# Fitting a minibinder to a glycosyl transferase

A threonine sits between two leucines on a loop of our target, offering both its hydroxyl and its backbone for hydrogen bonds. The target is a family 2 glycosyl transferase from Enterobacteriaceae, or possibly one domain of it, and its partner is a 90-residue minibinder. All structures and binding effects here are computed, not measured, and may be mistaken.

Target: MHKVNYAANFPLWQSPQLSLRCNLQWRSFAKVAVLFNAQDKALLGAQCAALSQAGISAEQLWPVARASGSDGRLAELQTQCMVLSEAQRQGWNNVLLFDADFQLVQDERVFAQANRIFASLNRLDWHALLLGGHYQHSSPLLTLPGIARVHHAVSAAAYAVNASYYPVLLNAYHRAIEHAASLNDIWPLLMGKHCWLAVNPGLVSWRDNSPKPFPTCRPAGRERSFRFA

Starting binder: MSELEKQIVDRIFGLQAMAELYLQQNDSKKARKIYKKILKILRKNKNAFKDKKDRKEYTKLLKQMKKENPEMANIIDSILKALKKMEKEQ

Modelled complex:
């Protein structure tokens, strides 16, 4: 017998769904970096409180001030390199990175599926996992509903890196610095070679629901089209 | 209780996911190696798919995988045969 659940769309929007404790298994992530702009300390405080309320422990949380400078591309690469270098030095099994301008999805069905995925990660040779963002091209897995192989993404509001991938990703980011490339240039190349996965539907978005591409050095009129397949 | 059986089923679905990922990369050699491992696990654990729902789900998935990846047909058929044998012994 199949039953349809109508609870998600009923008029009592102030329903207990907003009071539900997040049962996401965030302890699957050894460390959770929150990348923030130094001038936005009030935002950082609110966002760390939101992650704590979602079940991320104080020991997991790691606020990381973004590198400063006039070259946003370089600043972002330097920030990502610092996080990955520390994760490698500390020997963490993985590291999850949030853009501080994140918003957590509040959907119990999404959480239940995500927890099955998190439980399955130990059995996968995954390299990177996108928890939310804009995926221009992905291929869903038949075996694990809610996971897709990512072929092209502009950015992510949150993504995790497995320990086996720290040296590879660090090397790619260092080469991007050297060749004046951006994260937007590097990610699709890595996605074509390595096991980049995404949770779909996403667990994390940006607060204004507008994708935020990684900074580039290119003039605004020369940015890539967002209509990629 | 079936905690051990659940762990085995979860492991098999994890291995199946890796095989699918390798097939998406056109790495048939690694995918076949994983399917051989799945078959070995099933042969050692005759009660792994006692739950009819899990057995039907994996059977449906394997049939779709065979359709999309004919080069895996022999090893997938061996796994399907092992699942069918478990169904008869229920």
């Amino acid at each position: 017998m199949h039953k349809v659940n109508y609870a998600a769309n009923f008029p009592l929007w102030q329903s207990p769904q907003l009071s539900l404790r997040c049962n996401l298994q965030w302890r699957s992530f050894a460390k959770v970096a929150v990348l923030f702009n130094a001038q936005d300390k009030a935002l950082l405080g609110a966002q760390c409180a939101a992650l704590s309320q979602a079940g991320i422990s104080a020991e997991q949380l790691w606020p990381v001030a973004r590198a400063s400078g006039s070259d946003g591309r370089l600043a972002e690469l330097q920030t990502q390199c610092m996080v990955l270098s520390e994760a490698q030095r500390q020997g963490w099994n993985n590291v999850l990175l949030f853009d501080a301008d994140f918003q957590l999805v509040q959907d119990e069905r999404v959480f239940a599926q995500a927890n099955r995925i998190f439980a399955s990660l130990n059995r996968l040779d995954w390299h990177a996992l996108l928890l939310g963002g804009h995926y221009q091209h992905s291929s869903p897995l038949l075996t694990l509903p809610g996971i897709a192989r990512v072929h092209h993404a502009v950015s992510a509001a949150a993504y995790a890196v497995n320990a086996s991938y720290y040296p590879v990703l660090l090397n790619a980011y260092h080469r991007a610095i050297e060749h004046a490339a951006s994260l937007n240039d590097i990610w699709p190349l890595l996605m074509g070679k390595h096991c980049w996965l995404a949770v779909n539907p996403g667990l994390v978005s940006w607060r204004d629901n507008s994708p935020k591409p990684f900074p580039t050095c290119r003039p605004a009129g020369r940015e890539r089209s967002f209509r990629f397949a | 209780m079936s905690e051990l059986e659940k762990q085995i089923v979860d492991r098999i679905f994890g291995l199946q996911a890796m095989a699918e990922l390798y097939l998406q990369q056109n790495d048939s050699k690694k995918a076949r190696k994983i399917y051989k491992k799945i078959l070995k696990i099933l042969r050692k654990n005759k009660n792994a798919f006692k739950d009819k729902k899990d057995r039907k789900e994996y059977t449906k998935l394997l049939k779709q995988m065979k359709k999309e990846n004919p080069e895996m047909a022999n090893i997938i058929d061996s796994i399907l045969k092992a699942l069918k044998k478990m169904e008869k012994e229920q």

That threonine is T143. Binder helices 1 and 3 meet its loop, and helix 1 also runs past two target arginines, R123 and R149. Each round mutates the reference, meaning the best binder so far.

## Round 1: A17S and E20Y

In helix 1, A17 rests on target T143 and L144, while E20 lies against target L141 and hydrogen-bonds to L142 and T143. Does the A17S/E20Y variant lose affinity?

Prediction: Yes, a great deal. No reliable pose emerges. Losing glutamate's hydrogen bonds is a plausible cause, though the serine may contribute.

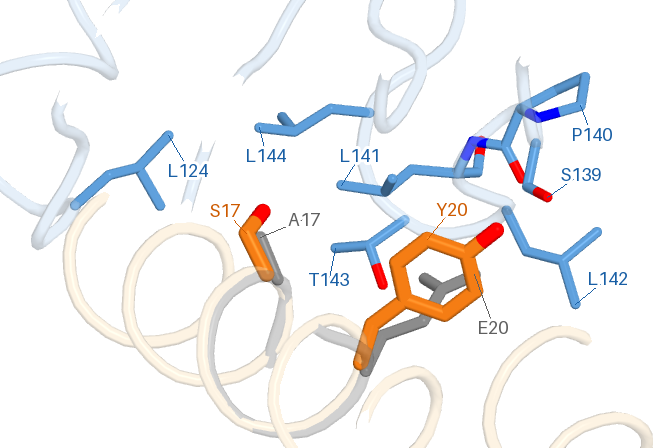
E20Y and A17S overlaid on the earlier pose near target L141 to L144, with old side chains gray, new ones orange and target residues blue. The close-ups each come from a single predicted structure, whose polar contacts are dashed; the description keeps to bonds found in a majority of the models.

## Round 2: E20L and L61I

Binder E20 shares the target loop with helix 3's L61, which touches L142 and T143. On a budget that covers only improved binders, does E20L with L61I qualify?

Prediction: It doesn't; binding goes down. The binder relocates, putting L20 against target Y6 and G45 and leaving I61 without a steady partner. Leucine's side chain cannot hydrogen-bond, which may explain the move.

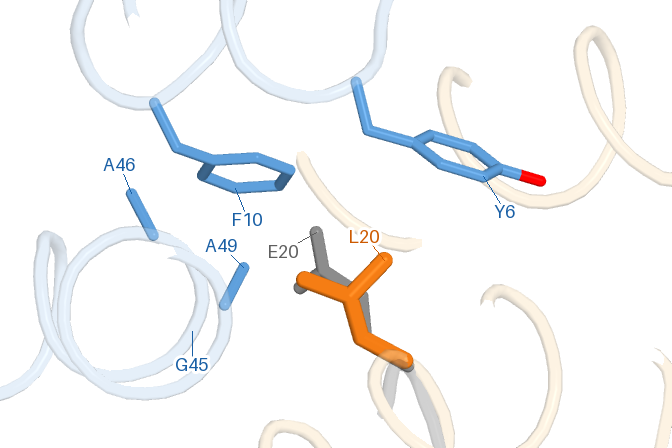
E20L near target Y6 and G45, with the old binder overlaid on the new pose.

## Round 3: G14D

G14, in helix 1, only grazes target R123 and L124. How does binding shift, if at all, with G14D?

Prediction: It hardly shifts. D14 forms a salt bridge with target R123, and binder M65 reaches target L142. However, binder M18 and L21 let go of target D125 and R149, respectively, so gains and losses may cancel.

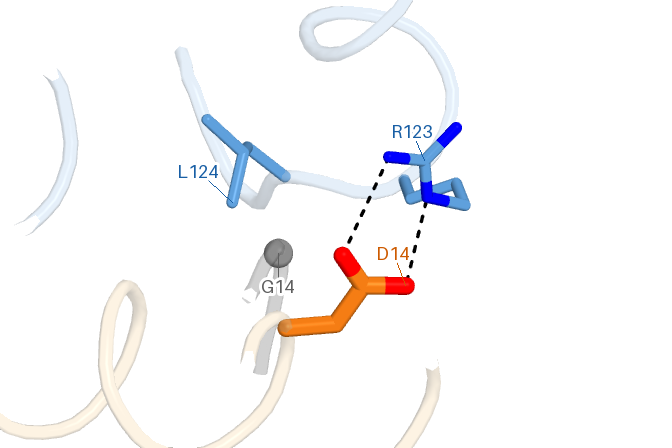
G14D beside target R123 and L124.

## Round 4: Y22I and Q24E

In helix 1, Y22 brushes target D125, and Q24 skims target S139 to L141 and R149. Do Y22I and Q24E cost affinity?

Prediction: Yes, the loss is large. I22 has no steady contact, E24 remains peripheral, and binder M18 comes off target L124 and D125. Perhaps the tyrosine helps seat M18, but either mutation could be responsible.

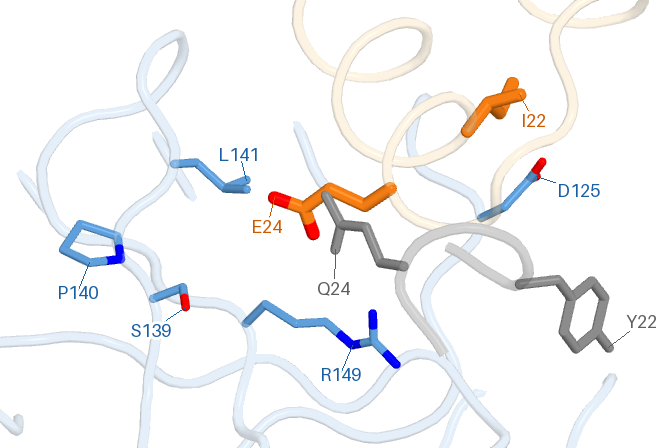
Q24E and Y22I with target D125, L141 and R149.

## Round 5: Q7E

Q7, early in helix 1, lightly touches target R123. If only stronger binding earns a place, does Q7E get one?

Prediction: It does; binding goes up. E7 has no steady contact itself, but binder D10 now leans on target R123. Extra negative charge near the arginine may help. Q7E joins the reference.

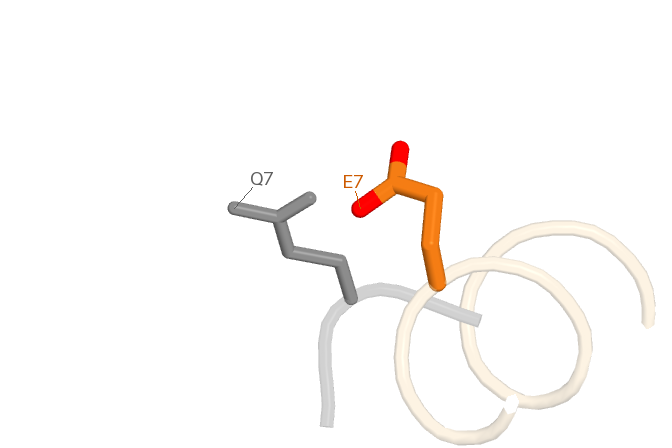
Q7E, with no target residue close enough to draw.

## Round 6: G14W and L21W

Binder G14 sits at the edge of target R123 and L124, while L21, two turns along, nestles against target L141, R149 and L197. Which way does binding move with G14W and L21W?

Prediction: Sharply downward. The binder finds no convincing placement. Tryptophan is probably too bulky for one or both positions.

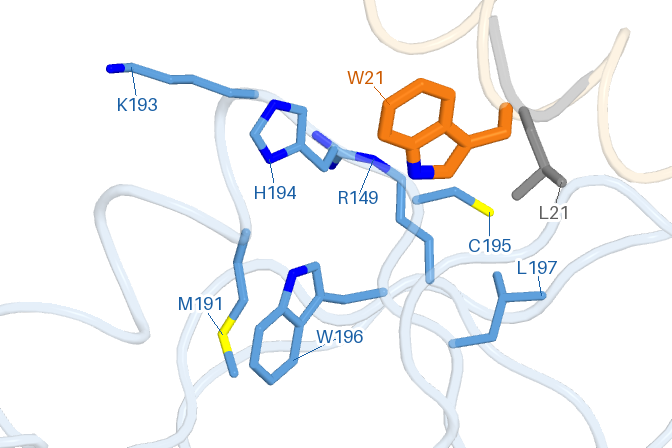
L21W with target R149, C195 and L197.

## Round 7: R11E and E20N

R11, in helix 1, grazes target R123, and binder E20 hydrogen-bonds to the target loop. Does the R11E/E20N variant give up affinity?

Prediction: Yes, a lot, and no dependable pose remains. Asparagine is polar but shorter than glutamate and uncharged, so it may fail to hold the loop. R11E's share is unknown.

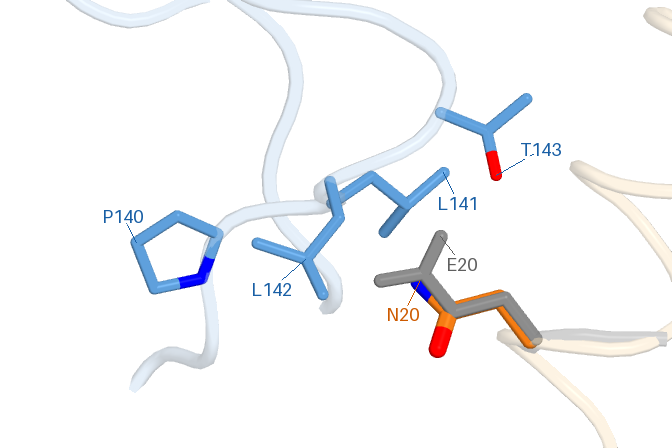
E20N overlaid on the earlier pose beside target P140 to T143.

## Round 8: G14A and Q16L

In helix 1, G14 just reaches target R123 and L124, and Q16 lies on target T143. Is G14A with Q16L worth paying for as an improvement?

Prediction: It is; binding rises. A14 settles against target R123, and L16 keeps the T143 contact. Binder E7 gains a salt bridge to R123, and E20 presses on T143 as binder A17 eases off it. Both new residues favor helices and offer nonpolar surface, so either could help. Both enter the reference.

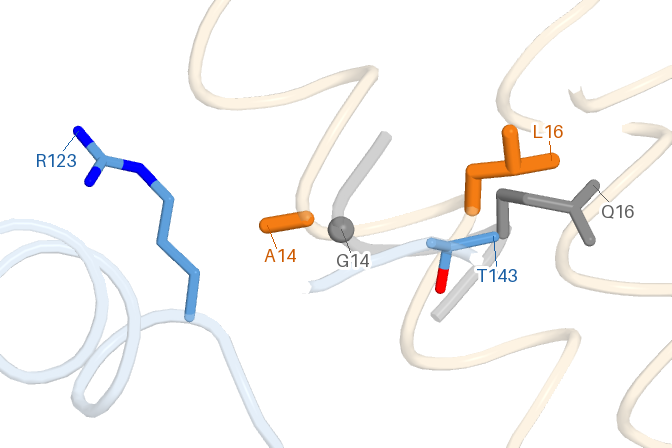
G14A and Q16L with target R123 and T143.

## Round 9: Q25N and L61I

Q25, in helix 1, leans on target R149, and binder L61 covers target L142 and T143. What happens to binding with Q25N and L61I?

Prediction: It shifts downward. N25 hydrogen-bonds to target R149 and binder A17 meets target L144, but I61 keeps only T143. Isoleucine branches nearer the backbone and may fit less well, though its effect isn't isolated.

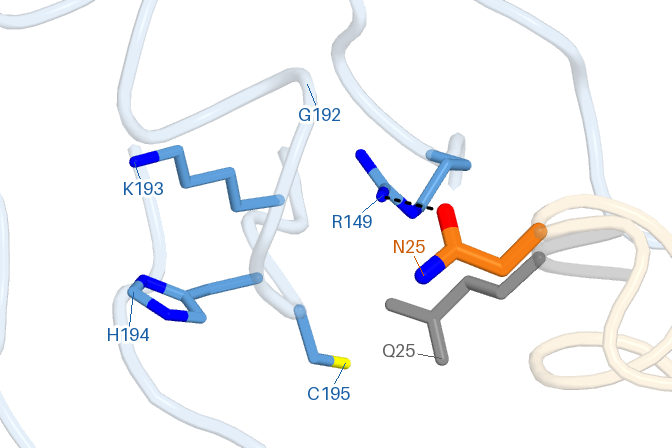
Q25N near target R149 and G192 to C195.

## Round 10: Q25A and L61V

The reference still has Q25 on target R149 and L61 on target L142 and T143. Is affinity lost with the smaller Q25A and L61V?

Prediction: Yes, it is. A25 scarcely reaches R149, and V61 touches only T143. The shorter side chains probably cover less of the target.

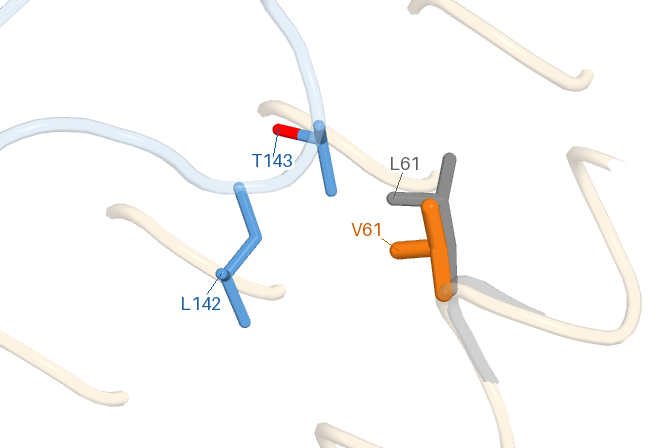
L61V by target L142 and T143, with the old binder overlaid on the new pose.

## Round 11: E20R and L21F

Binder E20 holds target L141 to T143, and its neighbor L21 contacts target L141, R149, C195 and L197. Does E20R with L21F merit a budget reserved for gains?

Prediction: It doesn't; binding falls steeply. The binder sits elsewhere, with R20 on target Y6 and F21 on target S52 and Q53. Reversed charge, added bulk or both likely spoil the original fit.

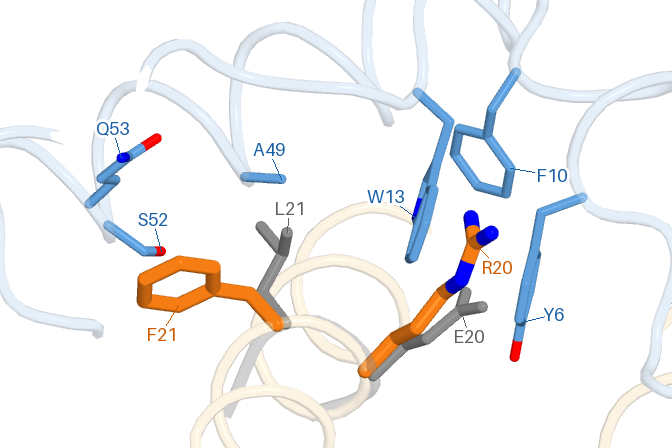
E20R and L21F near target Y6, S52 and Q53, with the old binder overlaid on the new pose.

## Round 12: M72L

M72 lies in a binder loop with no steady target contact. Does M72L shift binding either way?

Prediction: Not appreciably. L72 also finds no partner, which probably explains why this conservative swap matters little. The reference keeps methionine.

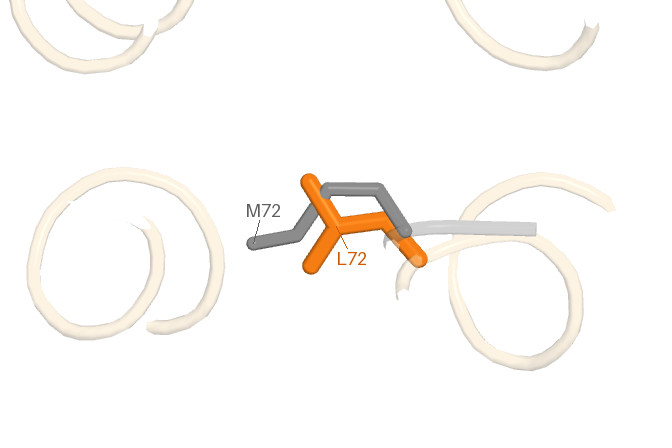
M72L, with no target residue near enough to show.

## Round 13: Q25D and N69D

Binder Q25 rests against target R149, while N69, in a binder loop, makes no lasting contact. Does the Q25D/N69D variant lose affinity?

Prediction: No, it gains affinity. D25 forms a salt bridge with target R149, although binder L61 and Q64 leave target L142. D69 remains unengaged, making the charge pair the likelier, but unproven, cause. Both mutations carry forward.

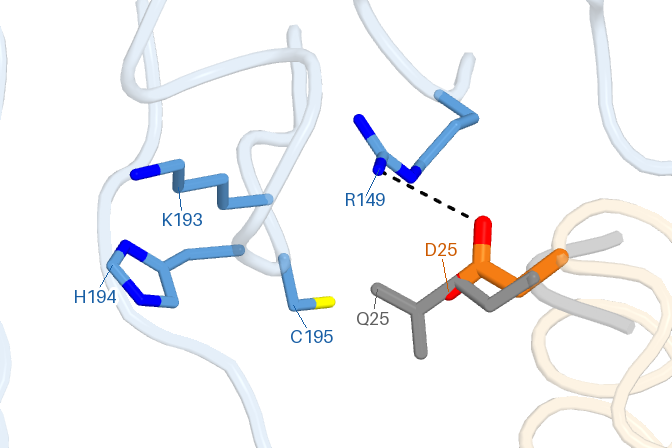
Q25D with target R149 and K193 to C195.

## Round 14: L61A

Binder L61 now rests on target T143 alone. Does L61A qualify as an upgrade?

Prediction: No, binding drops. A61 only brushes the threonine. This lone mutation suggests that leucine's reach matters, consistent with the isoleucine and valine variants.

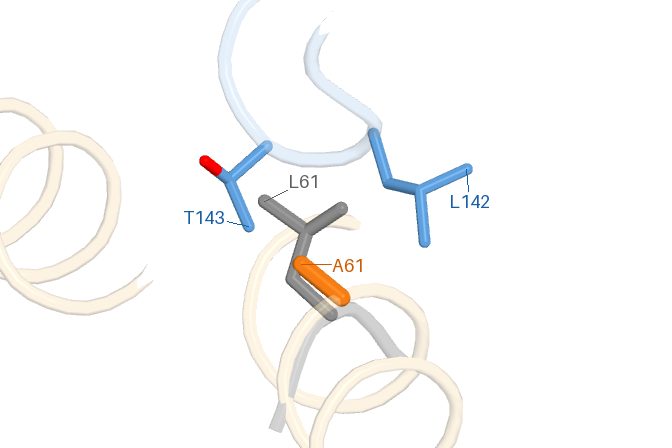
L61A beside target L142 and T143.

## Round 15: E20A

Binder E20 hydrogen-bonds to the backbone of target L142 and T143, and to the threonine's side chain. How does binding respond to E20A?

Prediction: It shifts far downward, leaving no trustworthy pose. A carboxylate can accept hydrogen bonds from backbone amides and a hydroxyl at once, whereas a methyl accepts none. With nothing else changed, this points to E20 as an anchor.

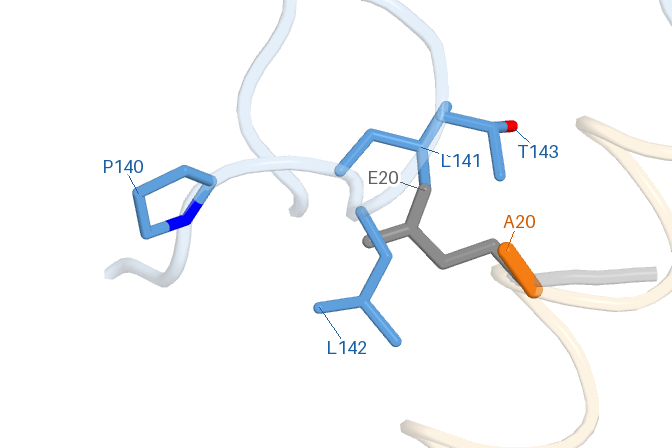
E20A with target P140 to T143.

## Round 16: A17V and E57A

Binder A17 lightly touches target L124, L141, T143 and L144, while E57, in helix 3, has no steady contact. Do A17V and E57A weaken affinity?

Prediction: Yes, affinity is lost. V17 presses on target L124, T143 and L144, and binder F13, L61 and Q64 gain contact with the target loop, while binder L16 leaves T143. These mostly added contacts don't explain the decline.

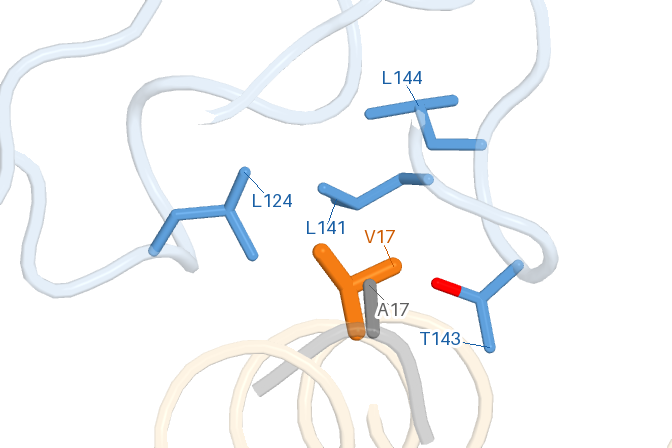
A17V among target L124, L141, T143 and L144.

## Round 17: E71K

E71 sits in a binder loop without a regular target partner. Would E71K make the cut for better binding?

Prediction: It wouldn't; binding is essentially flat. K71 makes no steady contact either, so charge here seems unimportant. The reference stands.

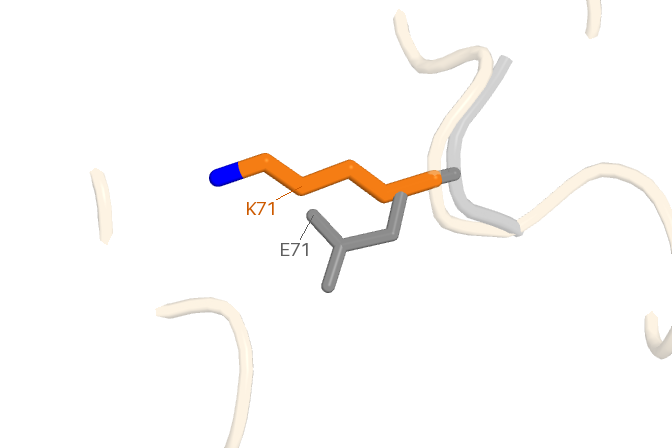
E71K, with no target residue within drawing range.

## What this target wants

The best design comes from round 13 and carries Q7E, G14A, Q16L, Q25D and N69D. It is predicted to bind far better than the start, through a confidently modelled interface.

Final binder: MSELEKEIVDRIFALLAMAELYLQDNDSKKARKIYKKILKILRKNKNAFKDKKDRKEYTKLLKQMKKEDPEMANIIDSILKALKKMEKEQ

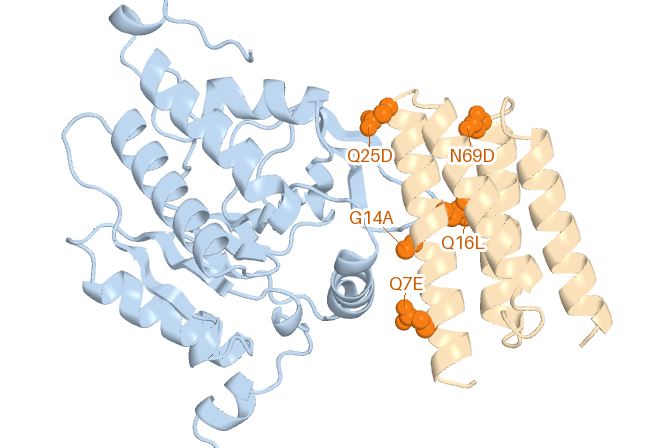
The final complex, with the target pale blue, the binder pale orange and side chains that differ from the start as orange spheres.

Above all, the predictions favor glutamate at binder position 20, hydrogen-bonded to the target loop at L142 and T143. Around it they favor nonpolar side chains: binder L16 and L61 on target T143, binder L21 against target L141, R149 and L197, and binder M18 on target L124 and D125. Of these four, only L61 is tested alone.

Acidic residues appear to suit the flanks, where binder E7 and D25 pair with target R123 and R149, respectively. A salt bridge is no guarantee, though: aspartate at binder position 14 brings no predicted gain, and the best design has alanine there.

The predictions argue against replacing E20 or shortening L61. More tentatively, since the evidence comes from paired mutations, they discourage aromatic bulk at binder positions 14 and 21, serine or valine at 17, and combining Y22I with Q24E.